# Nanobody swaps against cytochrome b pre-mRNA-processing protein 3

## The starting interface

The starting design was a nanobody (VHH) that sat across the helices and N-terminal tail of cytochrome b pre-mRNA-processing protein 3 from Limimonas halophila. All structures and binding effects here came from calculation, not experiment.

Target sequence, possibly a single domain: MLGRMFRRKQPEADMARALYDRVVEQARAPVFYRDLGVPDTLDGRFDAIVLHATLVIRRLQRAANPLAERGQALFDTLVDDMDRSLREMGAGDLGVAPRVKRMAQGFYGRFDAYGRALDGEGDLCDALARNLYGTVATPDPRALELMAAYVRREAERLDSMPDDAFQGTAQVFGDPPAVGAEVGGAVD

Starting nanobody: QVQLVETGGGLVQAGGSLRLSCAASGNIPLIYSMGWYRQAPGKQRELVAAIGLFGATKYADSVQGRFTISRDNAKNAVYLQMNSLTPEDTAVYFCNAREYVTPSGRGGYDYWGQGTQVTVSS

Modelled complex:
């Protein structure tokens, strides 16, 4: 059983699950893997989920209570999902707990790095190269720039949304990145 | 090994305010929550307030609306602003930090400060 200090009421847990599902749905968009070079591996898929979860948690931290609590619940839901996924893939019982702990530590490290970059205390392309493309030897600079533009767009979009947009089951992200439009768009 | 150091306790008149501070030092693991517990003479130690890694808070019913907990993750520090104090708030206040524990883990390491006395006079 997960040892947590913060007990969740059932409706709050349901809302955190719904929001997590929206994060996963957005992170699964094919464009990230096919066109933007995110590795289509367990690590790459996890890193894409962490990126999107980071954007949502960061927005929720700036909301009034009790919405700020949902960011914590979203993190807990993500970790629970990773634990379950590892067990379903047949990872040994002794191997799951240390691996999930490393993933949780890695989540917080990524959360901090992306947050600092979005606050102007670091380069977002560098943060993405290390934390989304960490298993790619030489990430494509164009993919990094397109991804950074998407991340800033979504951070601004989430910041502009009212608090009650996060209390339902609707998607909170805009469209996934559009690739291939950057050259032809100048013609009126 | 983690050490927690509390500051800010003392004597205050009823209706007054105090701010408690606690900072962690040493080889600090991922800390899931930080918080404050208190123990009055002859009573069991009780939770006063806790704050999670991403800002979720929990308060004892007796302090809700009067006390505010906050956390600085970069400094591994936690703070408790105590307003509208009453003699019933008199206790030793202990800083607590709880290490992150995985979903399948059992028990986590709790780290405790030495405690700081808060005395609220009538």

Numbering is sequential along each chain, not by an antibody scheme, and residues belong to the nanobody unless marked as the target's.

In CDR2, F54 lay in a largely hydrophobic pocket formed by target I57, Q72, F75, F107, Y108 and F111. In CDR1, Y32 hydrogen-bonded to target Q72 and D76. CDR3 ran along the helices, with E99 forming a salt bridge to target K101. Each step was compared with the incumbent, the best design so far, and its swaps were kept only if it became the new incumbent.

## The CDR2 pocket and CDR3 charges

Step 1, L53P/F54I, made predicted binding much weaker. No reliable pose emerged. Isoleucine removed the ring from the pocket, and proline could have distorted the backbone that bonded to target Q72.

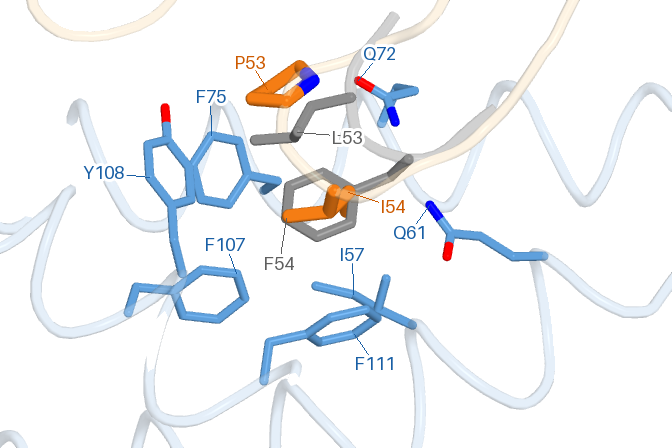
L53P/F54I near target I57, Q72, F75 and Y108, with old side chains gray, new ones orange and target residues blue. Dashes in these pictures mark polar contacts in a single prediction; the text follows the consensus of the predictions, so the two can differ.

In step 2, E99D was favored by the calculation and became the incumbent. The shorter acid kept the salt bridge to target K101 while the pose shifted. Y32 and the V101 backbone reached target R4, and Y100 left target F75 and A104. The benefit may have come from this reseating.

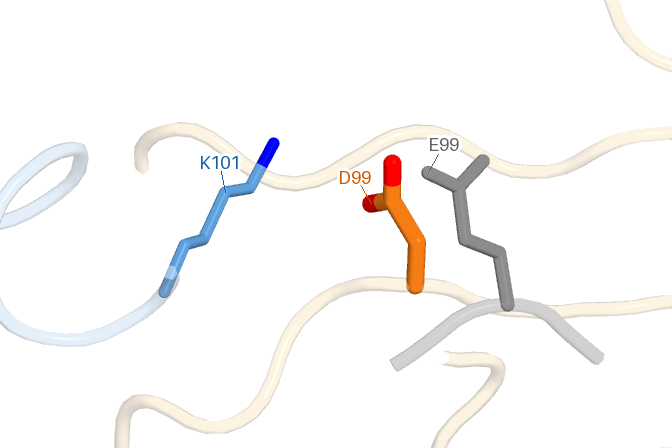
E99D beside target K101.

S104D, in step 3, was predicted to be deleterious. The serine no longer had a steady partner, and aspartate only grazed target M1. Y100 regained helix contacts, but Y32 lost its packing against target R4 and D76, perhaps the greater cost.

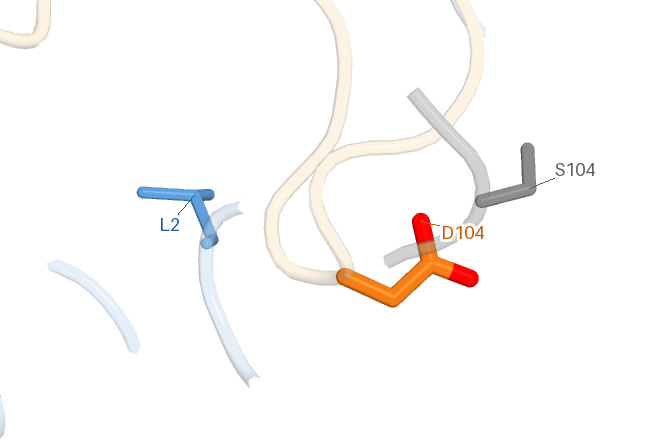
S104D near target L2, with the old binder laid onto the new pose.

Step 4 tried F54Q/Y100A, which the calculation strongly disfavored. The variant could not be placed with confidence. Y100 had lacked a steady contact, so a polar glutamine in the hydrophobic pocket was the likelier cause, though neither swap was tested alone.

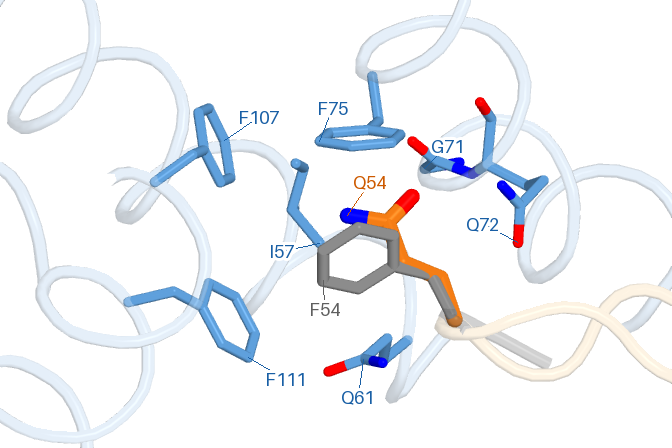
F54Q among target I57, F75, F107 and F111, with the variant laid onto the earlier pose.

Predicted binding was weaker with D110Q in step 5. Neither residue held a steady contact, so the effect was probably indirect. Y32 and V101 both let go of target R4, although hydrogen bonds to target Q61 and Q72 appeared.

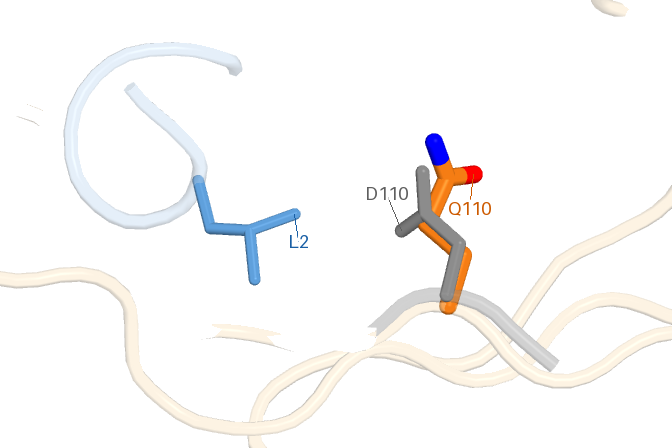
D110Q near target L2.

Step 6, L53V, was predicted to be damaging. Valine kept leucine's backbone bond to target Q72 and its contact with target Y108. However, the hydrogen bonds from N73 to target Y108 and from V101 to target R4 disappeared, suggesting that the shorter, beta-branched side chain altered the wider fit.

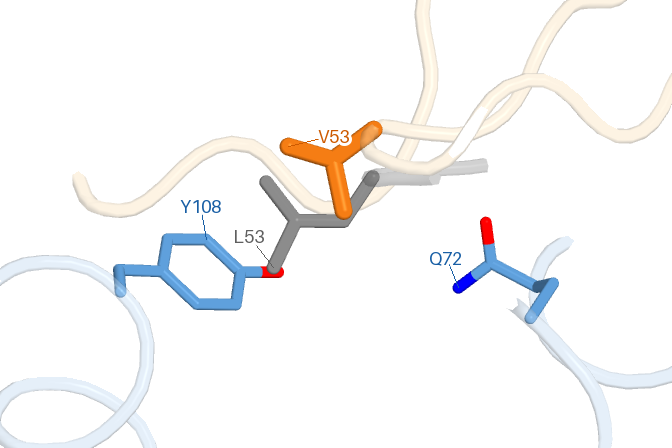
L53V beside target Q72 and Y108.

I51L/G108E was disfavored by the calculation in step 7. Position 51 still only brushed target F6. E108 bonded to the backbone of target G3, where glycine had skimmed target K101. That gain may not have offset losing V101's helix packing and the salt bridge from R106 to target D93.

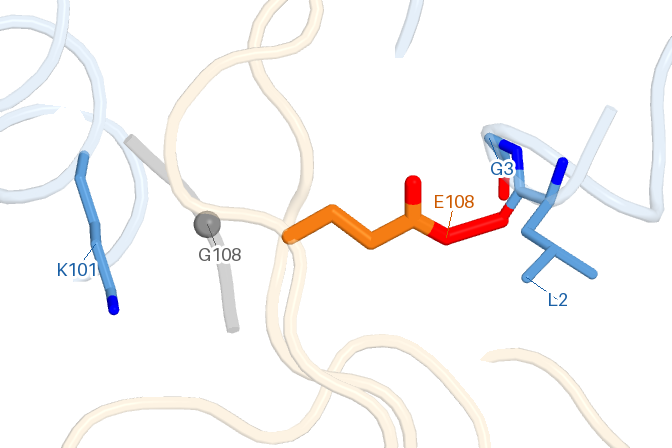
G108E with target L2, G3 and K101.

With F54L/G105W in step 8, predicted binding was far weaker, and no dependable pose was found. Leucine is hydrophobic but lacks the flat ring that had met the pocket's aromatics. Tryptophan, replacing a glycine with no steady partner, may also have strained CDR3.

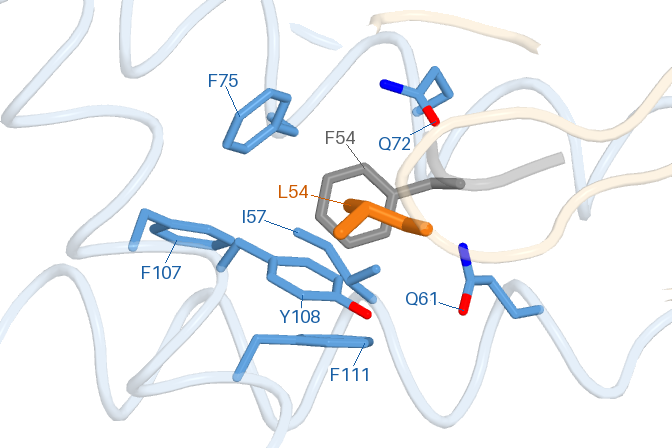
F54L among target I57, F75, F107, Y108 and F111.

Step 9, I51P/G108D, was predicted to be highly deleterious. The old residues had only light contacts, with target F6 and K101 respectively, and the variant's pose was too uncertain to interpret. Proline may have disrupted the strand leading into CDR2, which would fit the milder result of step 7.

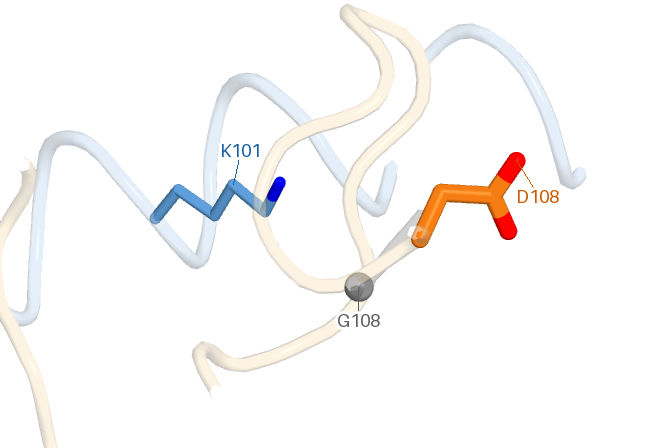
G108D near target K101, with the variant laid onto the earlier pose.

## The target's tail and neighboring helices

In step 10, G52Y/G107D was predicted to be advantageous, and both swaps joined E99D in the incumbent. G52 had scarcely reached target F6 and Q72. In a shifted pose, tyrosine lay against target L2, R4, M5 and Q72 and bonded to the backbone of target G3. Position 107 traded a backbone bond to target K101 for a glancing contact with target A97. Filling the space beside the tail plausibly helped, but the swaps were not separated.

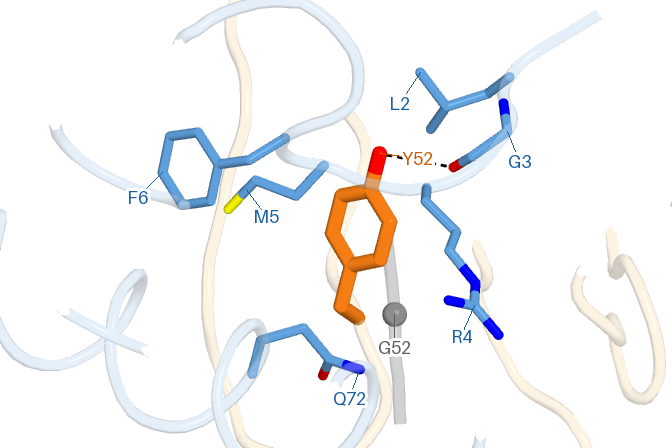
G52Y with target L2, G3, R4, M5, F6 and Q72.

R98V/P103N weakened predicted binding in step 11. Valine rested against target R4, where arginine had grazed target M1 and L2. Asparagine bonded to target R87 but gave up proline's packing against target D80 and D83. The pose moved and CDR2 exchanged some tail contacts for others, possibly because CDR3 had lost proline's rigidity.

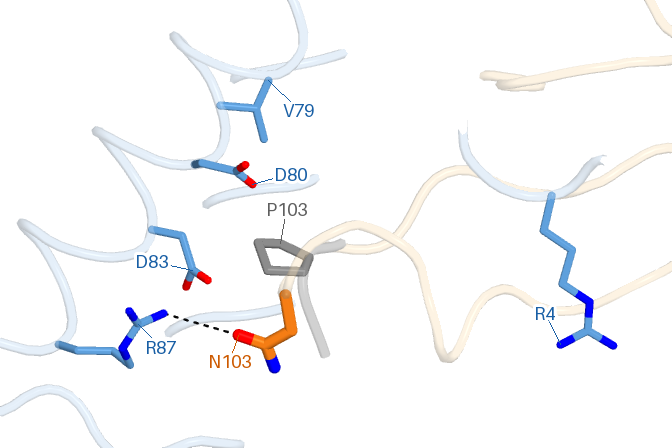
P103N near target V79, D80, D83 and R87.

Step 12 brought L53M/P103T, which the calculation disfavored. Methionine reproduced leucine's contacts with target Q72, F75 and Y108, whereas threonine lost proline's hold on target D80 and D83. Y52 also lost its bond to target G3. This again suggested that proline suited position 103, without proving it.

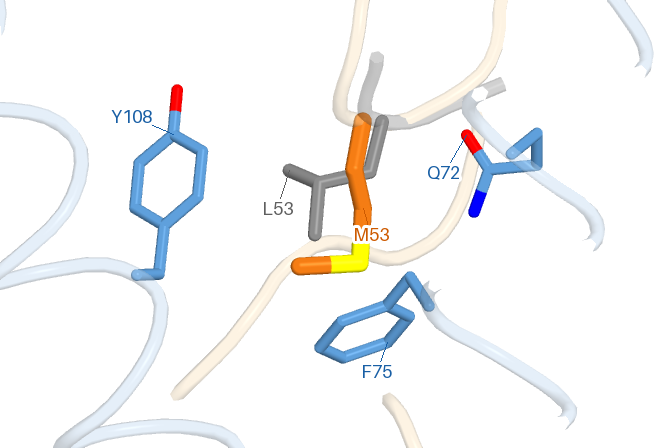
L53M beside target Q72, F75 and Y108.

A56F/Y100F, in step 13, was predicted to be damaging. The bulkier F56 reached target N65 and kept target E69, but left target M5 and Q72. F100 exchanged target V100 for target F75 and V79. The accompanying shift broke the packing of Y32 with target F75 and L30 with target Y108, which may have outweighed the new hydrophobic contacts.

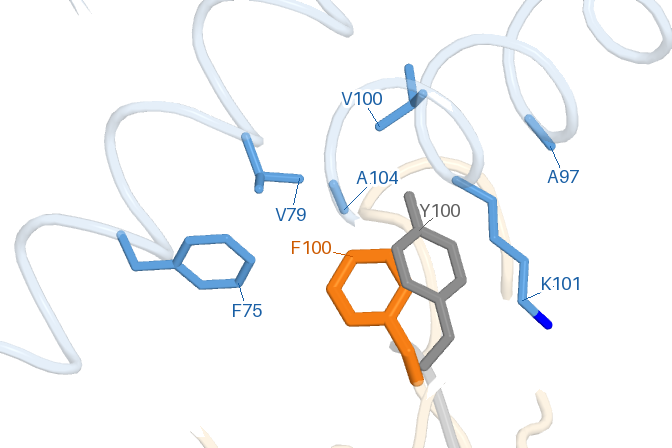
Y100F among target F75, V79, V100, K101 and A104.

Step 14, R98N/Y100R, gave stronger predicted binding and became the incumbent. The short amide of N98 bonded to the backbone of target L2, replacing arginine's slight contact. R100 gave up tyrosine's packing against target V100, K101 and A104 and merely skimmed the tail. V101 and T102 gained packing on that helix, and the D99 backbone bonded to target K101, so the pair may have let CDR3 settle more snugly.

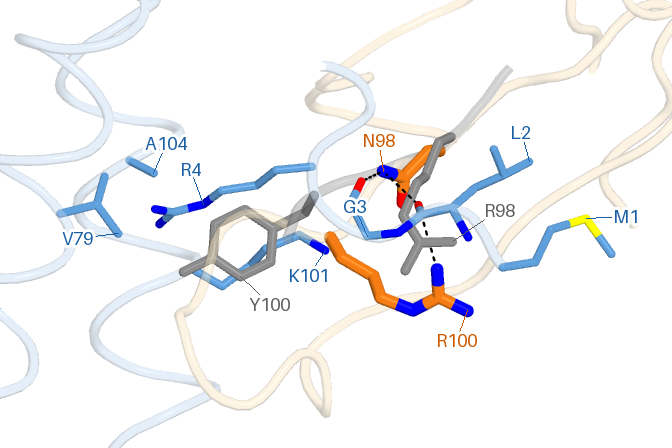
R98N/Y100R with target M1, L2, G3, R4, K101 and A104.

## CDR1 and the flanks of CDR2

In step 15, Y52H/T57F was heavily disfavored by the calculation. Histidine kept target F6 and Q72 but lost tyrosine's contacts with target R4 and M5. F57 met target N65, where threonine had brushed target E69. A salt bridge that D107 had by then formed with target K101 also vanished. The smaller ring may have supported the tail less well, though F57 could have contributed.

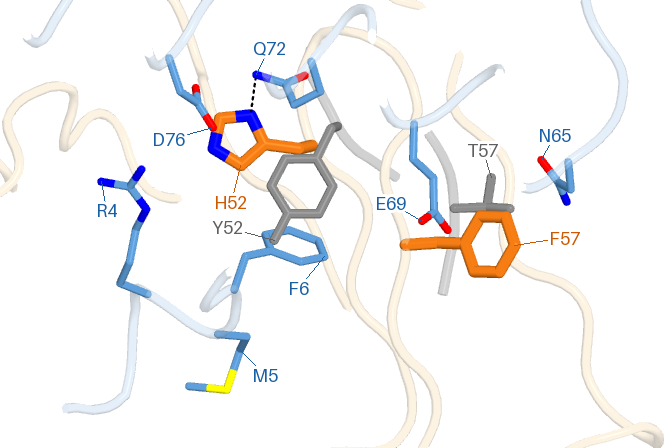
Y52H/T57F with target R4, M5, F6, N65, E69 and Q72.

Y32H alone made predicted binding much weaker in step 16. Histidine still touched target F75 and bonded to target D76, but lost both packing and hydrogen bonding with target Q72. Y52 also left target R4. Tyrosine's longer reach and hydroxyl probably let it bridge the two polar helix residues.

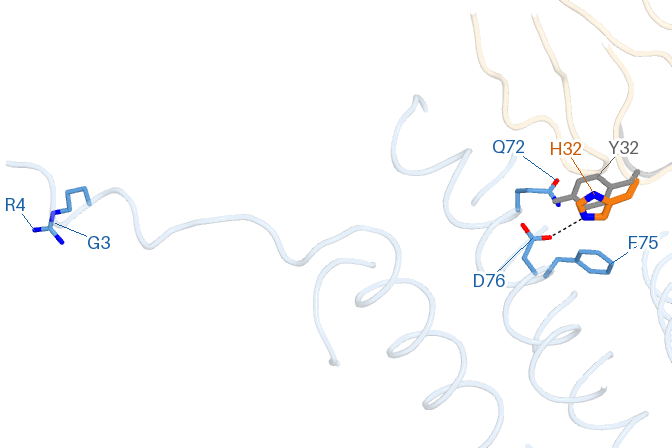
Y32H near target R4, Q72, F75 and D76.

Step 17, M34F, was predicted to be roughly neutral, and the incumbent stayed. Neither side chain steadily touched the target, consistent with a position that usually faces the nanobody core. Some packing was lost elsewhere, including P29 against target Q105, at no evident cost.

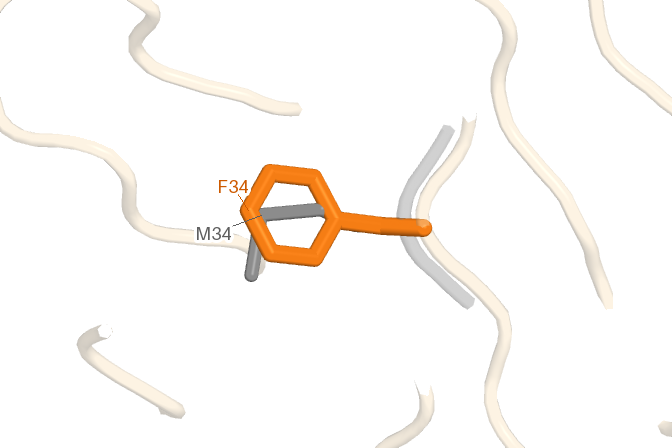
M34F, with no target residue close enough to be drawn.

## The whole interface

The best design came from step 14 and carried G52Y/R98N/E99D/Y100R/G107D. Its predicted binding was far stronger than the starting design's, and its interface was modelled with confidence.

Final nanobody: QVQLVETGGGLVQAGGSLRLSCAASGNIPLIYSMGWYRQAPGKQRELVAAIYLFGATKYADSVQGRFTISRDNAKNAVYLQMNSLTPEDTAVYFCNANDRVTPSGRDGYDYWGQGTQVTVSS

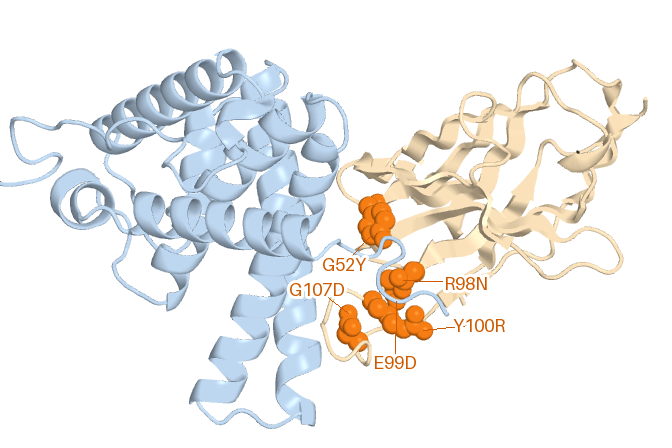
The final complex, with the target pale blue, the binder pale orange and side chains that differ from the start as orange spheres.

The predictions favored an aromatic core: F54 in the hydrophobic pocket, Y32 bridging target Q72 and D76, and Y52 against the target's tail. Of these, only Y32 was tested by a single swap. Beside them, leucine was preferred to valine at 53.

In CDR3, the calculation favored aspartate over glutamate at 99, facing target K101. The best design also had D107 at that lysine, N98 bonding to the tail backbone, and P103 against target D80 and D83, though the evidence for these came from paired swaps.

The changes to avoid, by these predictions, were replacing F54, putting proline at 51 or 53, and shrinking Y32 or Y52 to histidine, since every variant with one of them fared far worse. Acid was not a general benefit either: variants placing it at 104 or 108, where no salt bridge was seen, were disfavored.